# Changing a minibinder against a Chitinophaga UspA family protein

The target was a nucleotide-binding universal stress UspA family protein from Chitinophaga.

Target sequence: MKNILIPTDFSIRSLSYVHSIVAQHPYEPVNIIFMHALEMPDSLFDLITYTRNSRHTELITADFRDGCEIIRNKYSSAINQLKVEFFHGNTRAAFRNFLQAQNIDLIIQPADHGYNPPSKRSYDPEKLISKCKYPVMKIQLLRSKPMAAKSTISALLLATE

Starting binder sequence: YSEEFKKMTLDEKLNFLGERVLSELDTDDEDAALEALRELLSFIKENAKNEEEFELFKNVLYFIANRADEKKKPRAYSLVREGIKELREMSQ

Here is the predicted structure of the unmutated complex.
Amino acid sequence: MKNILIPTDFSIRSLSYVHSIVAQHPYEPVNIIFMHALEMPDSLFDLITYTRNSRHTELITADFRDGCEIIRNKYSSAINQLKVEFFHGNTRAAFRNFLQAQNIDLIIQPADHGYNPPSKRSYDPEKLISKCKYPVMKIQLLRSKPMAAKSTISALLLATE
Amino acid sequence: YSEEFKKMTLDEKLNFLGERVLSELDTDDEDAALEALRELLSFIKENAKNEEEFELFKNVLYFIANRADEKKKPRAYSLVREGIKELREMSQ
Repeated sequence: MKNILIPTDFSIRSLSYVHSIVAQHPYEPVNIIFMHALEMPDSLFDLITYTRNSRHTELITADFRDGCEIIRNKYSSAINQLKVEFFHGNTRAAFRNFLQAQNIDLIIQPADHGYNPPSKRSYDPEKLISKCKYPVMKIQLLRSKPMAAKSTISALLLATE
Repeated sequence: YSEEFKKMTLDEKLNFLGERVLSELDTDDEDAALEALRELLSFIKENAKNEEEFELFKNVLYFIANRADEKKKPRAYSLVREGIKELREMSQ
């Protein structure tokens, strides 16, 4: 069972990569790990303080959380586990350590440059992903249509291409 | 450990032990770094009780692994990686 890493800014758009992943793994379930990258604090004291005082789940928007549930229900046979992990660091060594600890088999590299950081320490891990020695799959999302529908979550997640 | 150490909170103890490892990684004495790291890992193993502490300890070990690689300390780096694997297994 493969562990597949998807970088996320907690936007609904970042959930849309799952459609392609499921389509490419038809014969067994996958585990999905959404990763949010945060700059490494300057000192160990700051890291400990930040970890204790930061509620990492507060960066996870209600819309993203709802979208994850919709994805779990839609792909209940294809996705074994779906979780969010935070990566604290900005070096290749730190990223390699994170990938090893999470037993990552495949990393998704978004090709559409749509990262919108939700916090000051949030950053797009594109360069780390492009330079790592892990298998990488580039995915470009198809152009999403503006929907007159009631919710962007519903519109994006109901698209099946 | 000193009487001051015994009075420290969990987070203060973690910072104290972690800073000792970092200090030793800045020297040419990798054996001293390994000794400090084994003390830190023993502390983490003894105190890892819930998901919040597993997250904290995991982050500290990632920080130290990054420094060990940066300082070109391959034995210390390998030992921290083993500690991270152990911590992950404990959290399951």

None of these binders was made or assayed, so every structure and every effect on binding is a computed prediction.

## 1. Asn59→Leu and Arg81→Met

Under the variant combining Asn59→Leu and Arg81→Met, interaction with the target was predicted to be favoured over the starting design. It became the reference, the best design so far, on which the next change was built.

In the binder's fourth helix, Leu59 kept asparagine's contacts with target Leu47 and His88 but gave up a hydrogen bond to target Thr51. In the fifth helix, Met81 exchanged arginine's hydrogen bond to target Gln100 for packing against target Asn97. Binder Asn66, Asp69 and Arg88 also lost contacts. Nonpolar packing may have outweighed these losses, but this variant could not apportion the credit between the changes.

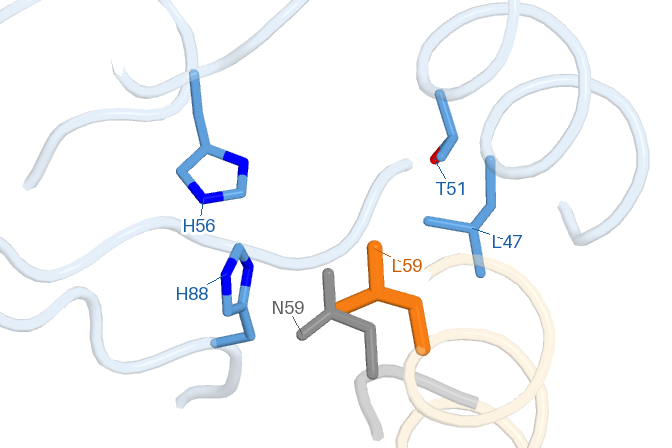
Asn59→Leu with target Leu47, Thr51, His56 and His88, showing the old side chain in gray, the new one in orange and target residues in blue. Here and below, any dashes link polar atoms that lie close in one sampled model; a bond that most other predictions lack is treated as absent in the text.

## 2. Arg88→Met

For Arg88→Met, the model expected binding to rise, and the change was carried forward.

Arg88, in the binder's fifth helix, had no lasting contact with the target in the reference. Methionine just grazed target Ala101 and Gln102. Elsewhere, binder Tyr62 gained packing against target Phe98, and binder Lys58 formed a salt bridge with target Glu85, although binder Glu55 also approached that negative charge. An uncharged side chain may have let this edge settle better against the target.

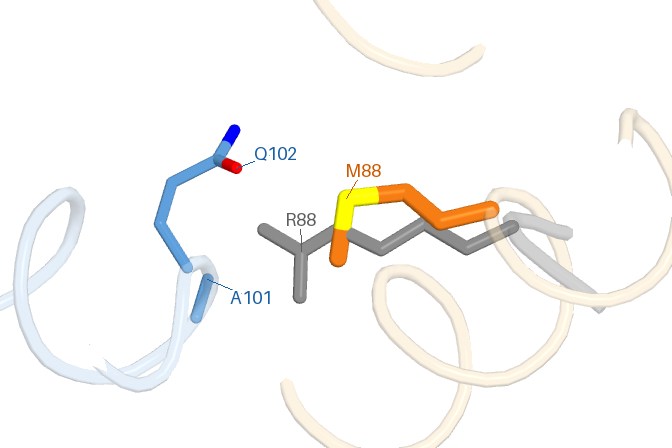
Arg88→Met beside target Ala101 and Gln102, with the old binder overlaid on the new pose.

## 3. Met81→Arg

As a result of Met81→Arg, predicted affinity toward the target was lost, so the reference kept methionine.

Binder Met81 by now lay across target Asn97, Gln100 and Ala101, whereas arginine retained only Asn97. The binder's Lys58 salt bridge and the packing of its Tyr62 against target Phe98 also disappeared. This reversal isolated one change from the first variant and suggested that a flexible, nonpolar side chain suited this stretch of target helix better than a charged one.

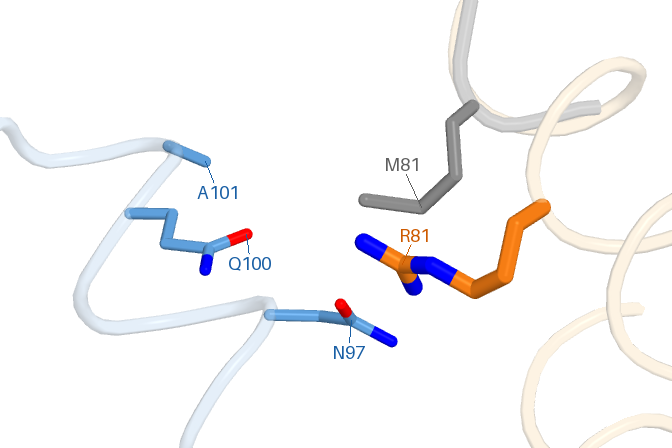
Met81→Arg with target Asn97, Gln100 and Ala101.

## 4. Phe63→Ala

The Phe63→Ala form of the binder was predicted to grip the target about as tightly as the reference, which stayed unchanged.

From the binder's fourth helix, the phenylalanine ring rested against target Met40, Ser43, Leu44 and Leu47. Alanine only brushed Met40 and Leu44. Removing so much hydrophobic contact would ordinarily be costly. A new salt bridge between binder Glu53 and target Arg52 may have compensated, but the contacts did not fully explain the tolerance.

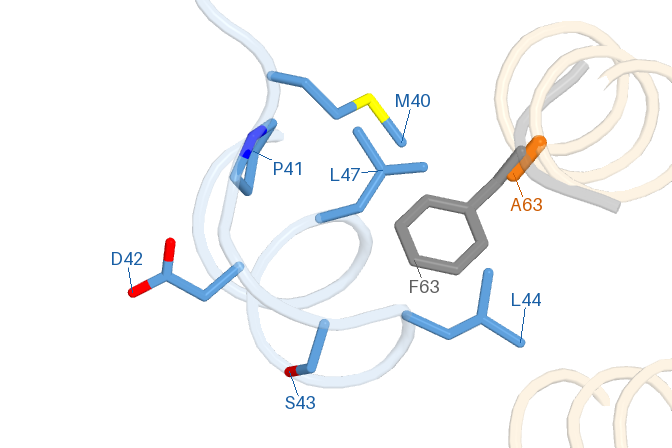
Phe63→Ala with target Met40, Pro41, Asp42, Ser43, Leu44 and Leu47.

## 5. Glu19→Gly and Leu22→Ile

Under the variant with Glu19→Gly and Leu22→Ile, the modelled interaction was essentially unaffected, and neither change was kept.

Both positions lay in the binder's second helix, against target Leu44. Glycine lost most of the glutamate's contact, while isoleucine preserved the leucine's. With a hydrophobic neighbour still covering Leu44, the glutamate side chain was apparently dispensable.

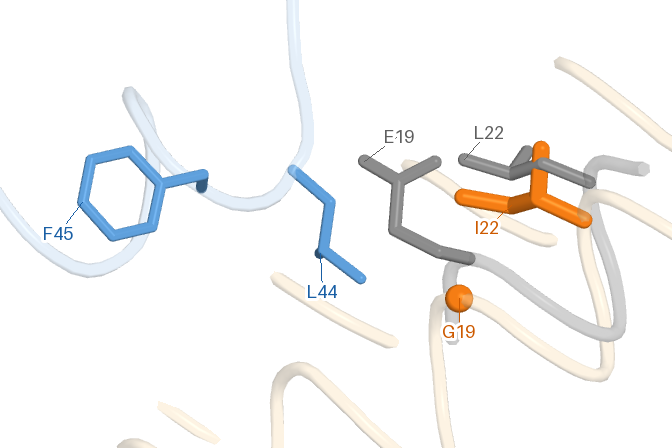
Glu19→Gly and Leu22→Ile near target Leu44 and Phe45.

## 6. Met88→Glu

For Met88→Glu, the model expected binding to fall, and methionine stayed.

Glutamate lost the light contact with target Ala101 and Gln102. The salt bridge from binder Lys58 to target Glu85 went too, as did a hydrogen bond from binder Glu55 to target His56. Methionine had now outperformed both a positive and a negative residue here, suggesting that charge of either sign was a poor fit without a partner.

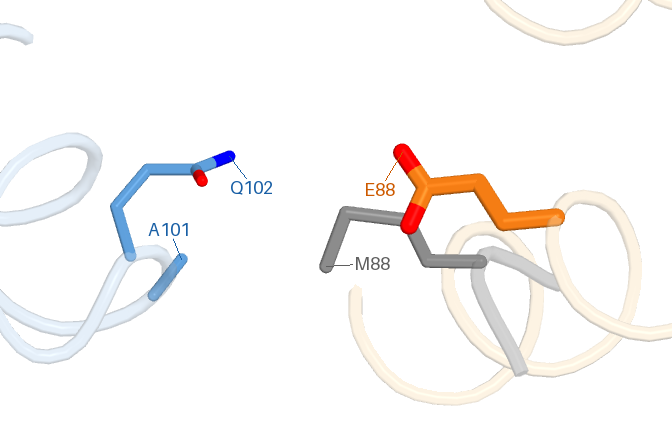
Met88→Glu beside target Ala101 and Gln102.

## 7. Tyr62→Gln

As a result of Tyr62→Gln, computed affinity dropped, and the change was discarded.

Tyr62, in the binder's fourth helix, lay against target Phe98 and Ala101. Glutamine left both and touched target Met40 instead. Binder Asn66 also came away from target Ala94, and the Lys58 salt bridge was lost. A smaller, polar amide was probably a poor substitute for a broad aromatic face on this hydrophobic patch.

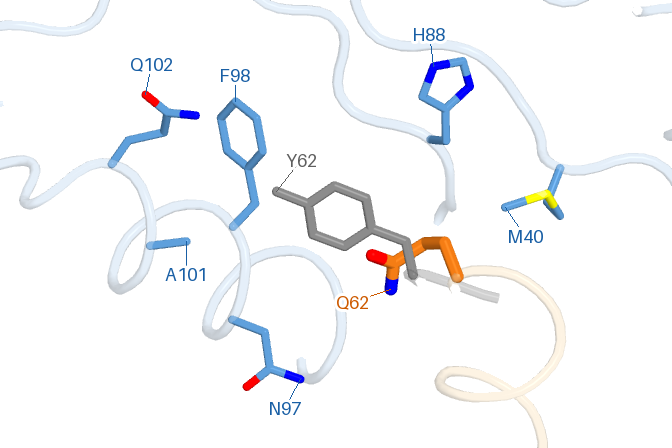
Tyr62→Gln with target Met40, His88, Asn97, Phe98, Ala101 and Gln102.

## 8. Leu56→Tyr and Leu59→Ile

The form carrying Leu56→Tyr and Leu59→Ile was predicted to hold the target about as tightly as the reference, so both leucines remained.

Binder Tyr56 met the same target residues as leucine had, Ile48, Thr51 and Arg52, and binder Ile59 still met target Leu47 and His88. This part of the fourth helix seemed to accept different shapes, with no net reward for the extra bulk.

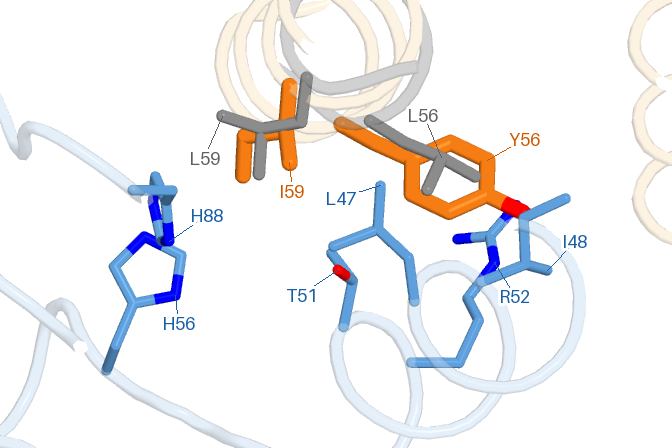
Leu56→Tyr and Leu59→Ile with target Leu47, Ile48, Thr51, Arg52, His56 and His88.

## 9. Leu10→Tyr and Leu14→Tyr

Under the variant with Leu10→Tyr and Leu14→Tyr, interaction with the target was predicted to be disfavoured, and the pair was dropped.

In the binder's second helix, position 10 only skimmed target Arg52 before and after. Tyr14 kept leucine's contact with target Ile48 and added a hydrogen bond to Arg52, which also gained a salt bridge from binder Glu53. However, binder Asp11 lost its packing against Ile48. The larger rings may have crowded this region despite the new polar contacts, though neither could be blamed individually.

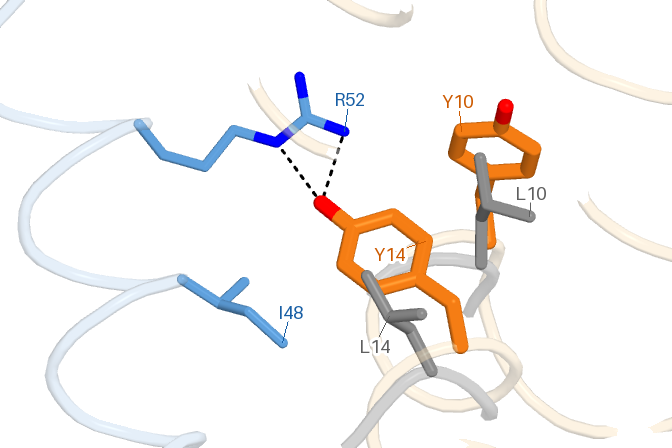
Leu10→Tyr and Leu14→Tyr near target Ile48 and Arg52.

## 10. Tyr1→Ser

For Tyr1→Ser, the model expected binding to rise, and this variant became the reference.

Neither residue, at the binder's amino terminus, made a persistent contact with the target. Serine often suits the start of a helix, so an effect on the binder's own structure was possible, but the contacts offered no explanation.

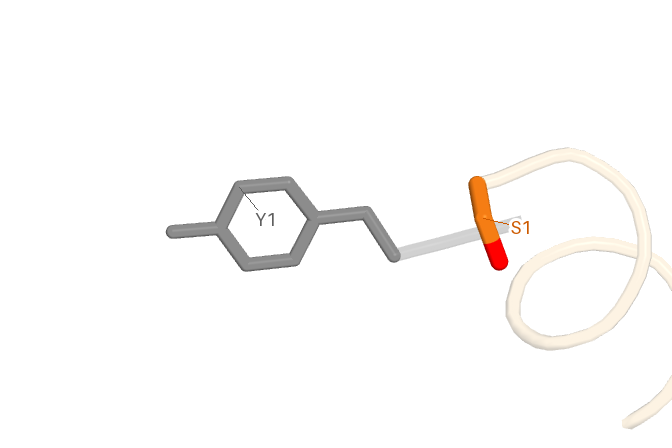
Tyr1→Ser, with no target residue near enough to be drawn.

## 11. Tyr77→Arg

As a result of Tyr77→Arg, predicted affinity was gained, and the change joined the reference.

Tyr77, in the binder's fifth helix, had hydrogen-bonded to target Asn97 and Gln100 and also leaned against Asn97. Arginine kept the hydrogen bonds, lost the packing and brought its positive charge near target Arg96. Binder Glu55 also lost its hydrogen bond to target His56. Arginine's flexibility may have allowed better bonding geometry with the amides, but the contacts alone would not have suggested an improvement.

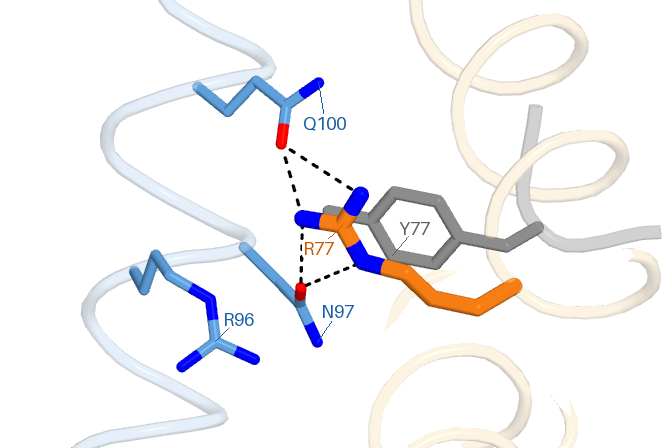
Tyr77→Arg with target Arg96, Asn97 and Gln100.

## 12. Tyr62→Phe and Leu79→Glu

The form with Tyr62→Phe and Leu79→Glu gripped the target about as tightly in the model, and was not adopted.

Binder Phe62 preserved the packing against target Phe98 and Ala101, and binder Met88 settled against Ala101. Position 79, in the fifth helix, stayed out of the interface. Read alongside Tyr62→Gln, this suggested that the ring mattered at position 62 and the hydroxyl did not.

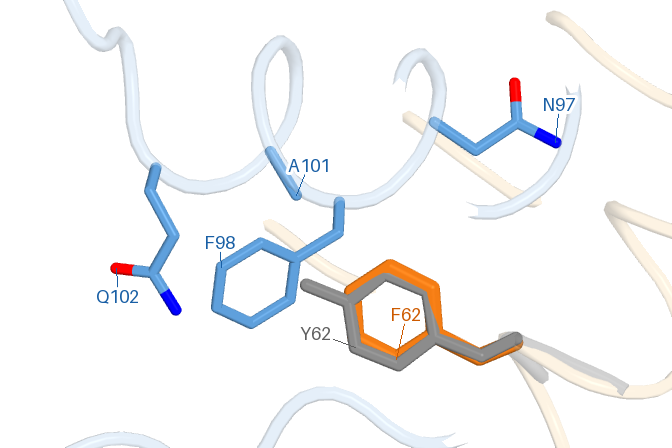
Tyr62→Phe with target Asn97, Phe98, Ala101 and Gln102.

## 13. Glu24→Ala and Lys72→Gly

Under the variant with Glu24→Ala and Lys72→Gly, predicted interaction was largely unaffected, and the reference stood.

Neither position 24, in the binder's second helix, nor position 72, in a loop, engaged the target before or after. Binder Glu52 gained a salt bridge to target Arg55, and binder Glu55 gained packing and a hydrogen bond with target His56, without evident benefit.

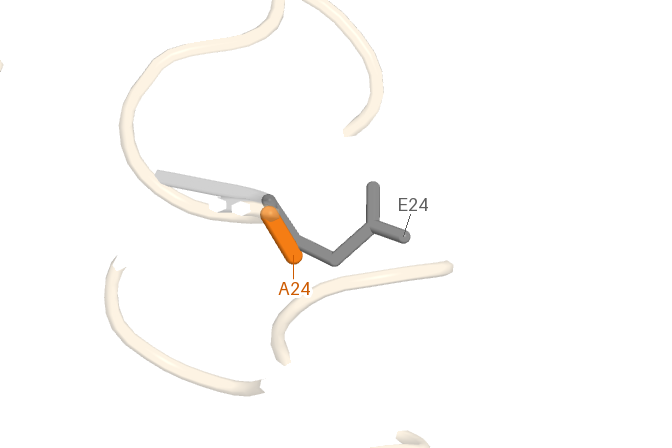
Glu24→Ala, with no target residue within drawing range.

## 14. Val80→Ala

For Val80→Ala, the model expected binding to hold, and valine was retained.

Position 80 lay next to Met81 in the binder's fifth helix, but neither valine nor alanine reached the target consistently. Binder Val60 lost contact with target Ile48, a shift apparently too minor to matter.

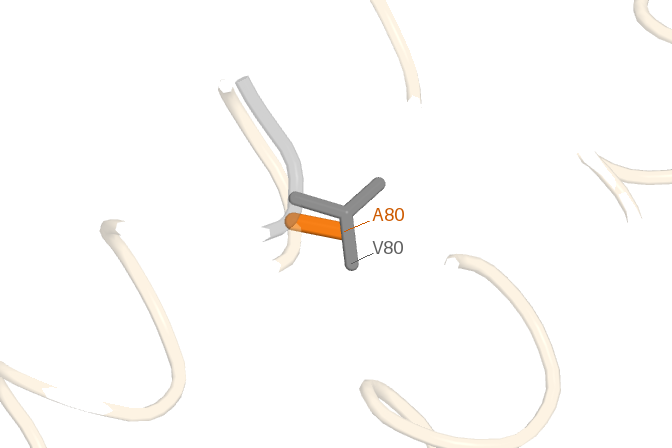
Val80→Ala, with no target residue close enough to show.

## 15. Glu24→Ala and Val80→Ala

As a result of combining Glu24→Ala and Val80→Ala, predicted affinity was neither gained nor lost to any clear degree, and the reference was kept.

Both binder positions again stayed clear of the target. Binder Met88 gained packing against target Ala101, while binder Lys85 lost a hydrogen bond to target Asn103. The result agreed with the earlier variants containing these alanines.

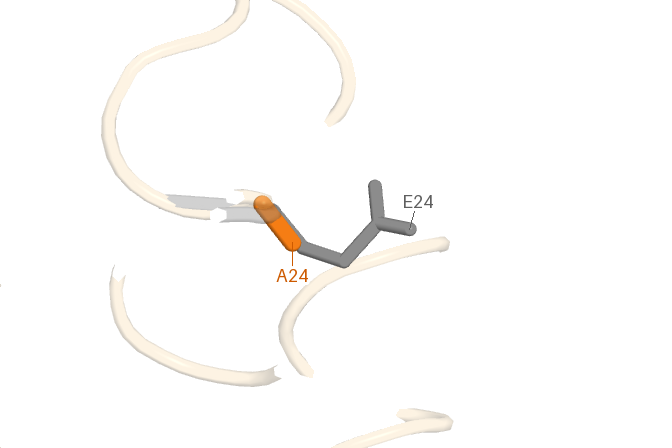
Glu24→Ala, with no target residue nearby to draw.

## 16. Glu55→Tyr and Leu56→Ile

The form with Glu55→Tyr and Leu56→Ile was expected to bind about as tightly as the reference, and neither change went forward.

In the binder's fourth helix, Tyr55 removed a negative charge near target Glu85, lay against target Thr51 and His56, and hydrogen-bonded to target His56 and His88. Binder Ile56 kept target Thr51 and Arg52 but lost Ile48. A gain at one position may have cancelled a loss at the other, or both may have mattered little.

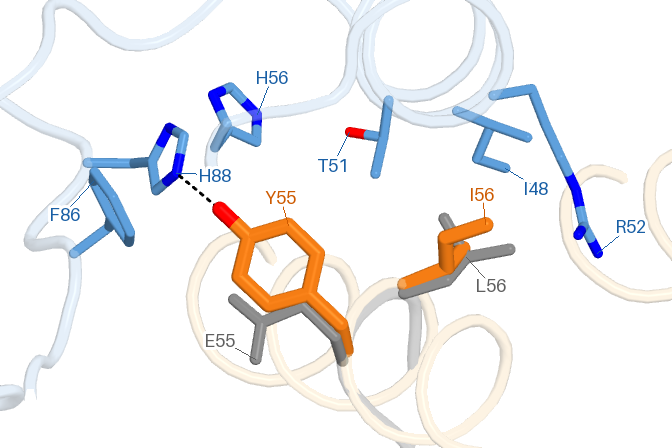
Glu55→Tyr and Leu56→Ile with target Ile48, Thr51, Arg52, His56, Phe86 and His88.

## 17. Leu59→Thr

Under the Leu59→Thr variant, the computed interaction was about the same, and leucine stayed.

Threonine kept the contacts with target Leu47 and His88 and added a hydrogen bond to the histidine. Binder Glu52 gained a salt bridge to target Arg55, and binder Arg77 no longer sat close to target Arg96. Position 59 thus did not seem to require a strictly nonpolar residue, perhaps because it faced both a leucine and a polar ring.

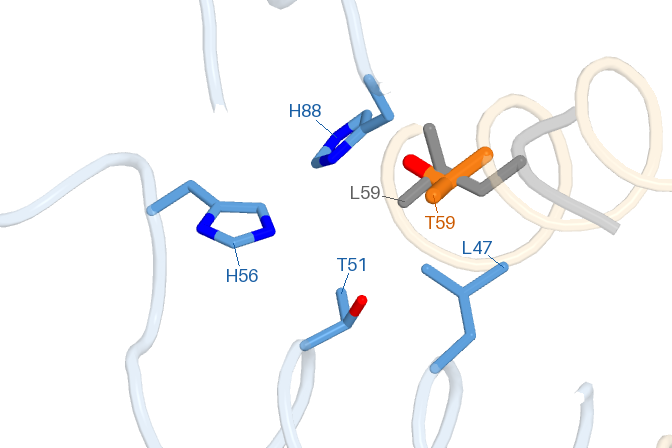
Leu59→Thr with target Leu47, Thr51, His56 and His88.

## The best design and what the target wanted

The best design was variant 11, which carried Tyr1→Ser, Asn59→Leu, Tyr77→Arg, Arg81→Met and Arg88→Met. It was predicted to bind far better than the starting design, with a confidently modelled interface.

Final binder sequence: SSEEFKKMTLDEKLNFLGERVLSELDTDDEDAALEALRELLSFIKENAKNEEEFELFKLVLYFIANRADEKKKPRARSLVMEGIKELMEMSQ

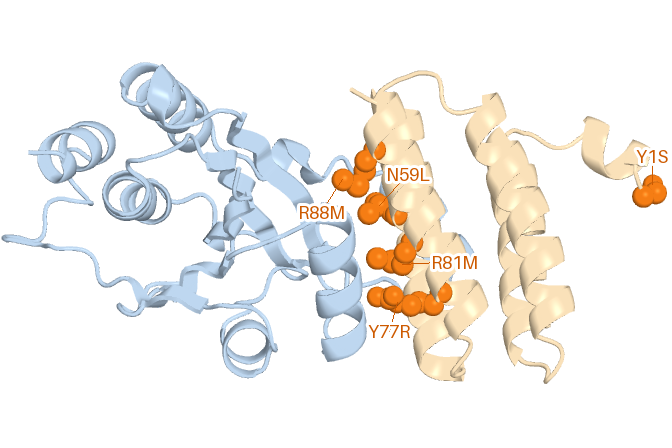
The final complex, with the target in pale blue, the binder in pale orange and side chains that differ from the start as orange spheres.

The predictions were most selective along the target helix bearing Asn97, Phe98, Gln100 and Ala101. There they favoured an aromatic ring at binder position 62, methionine at 81 and 88, and arginine over tyrosine at 77, hydrogen-bonding to the target's amides. Nearby, binder Asp69 formed a salt bridge with target Arg96.

The target's Leu44, Leu47 and Ile48 formed a second patch, covered largely by binder Leu14, Leu22, Leu56, Leu59, Val60 and Phe63. Salt bridges bordered it, from binder Asp11 and Glu53 to target Arg52 and from binder Lys58 to target Glu85. The predictions were more forgiving here, accepting tyrosine or isoleucine at 56, isoleucine or threonine at 59, and even alanine at 63. Away from the interface, they favoured serine at position 1 for reasons the contacts did not reveal.

The predictions argued against charged side chains at binder positions 81 and 88, against replacing the ring at 62 with glutamine, and against placing tyrosines at 10 and 14 together. Extra hydrogen bonds and salt bridges did not by themselves raise predicted affinity. What the predictions favoured most consistently was aromatic and uncharged packing around target Phe98 and Ala101.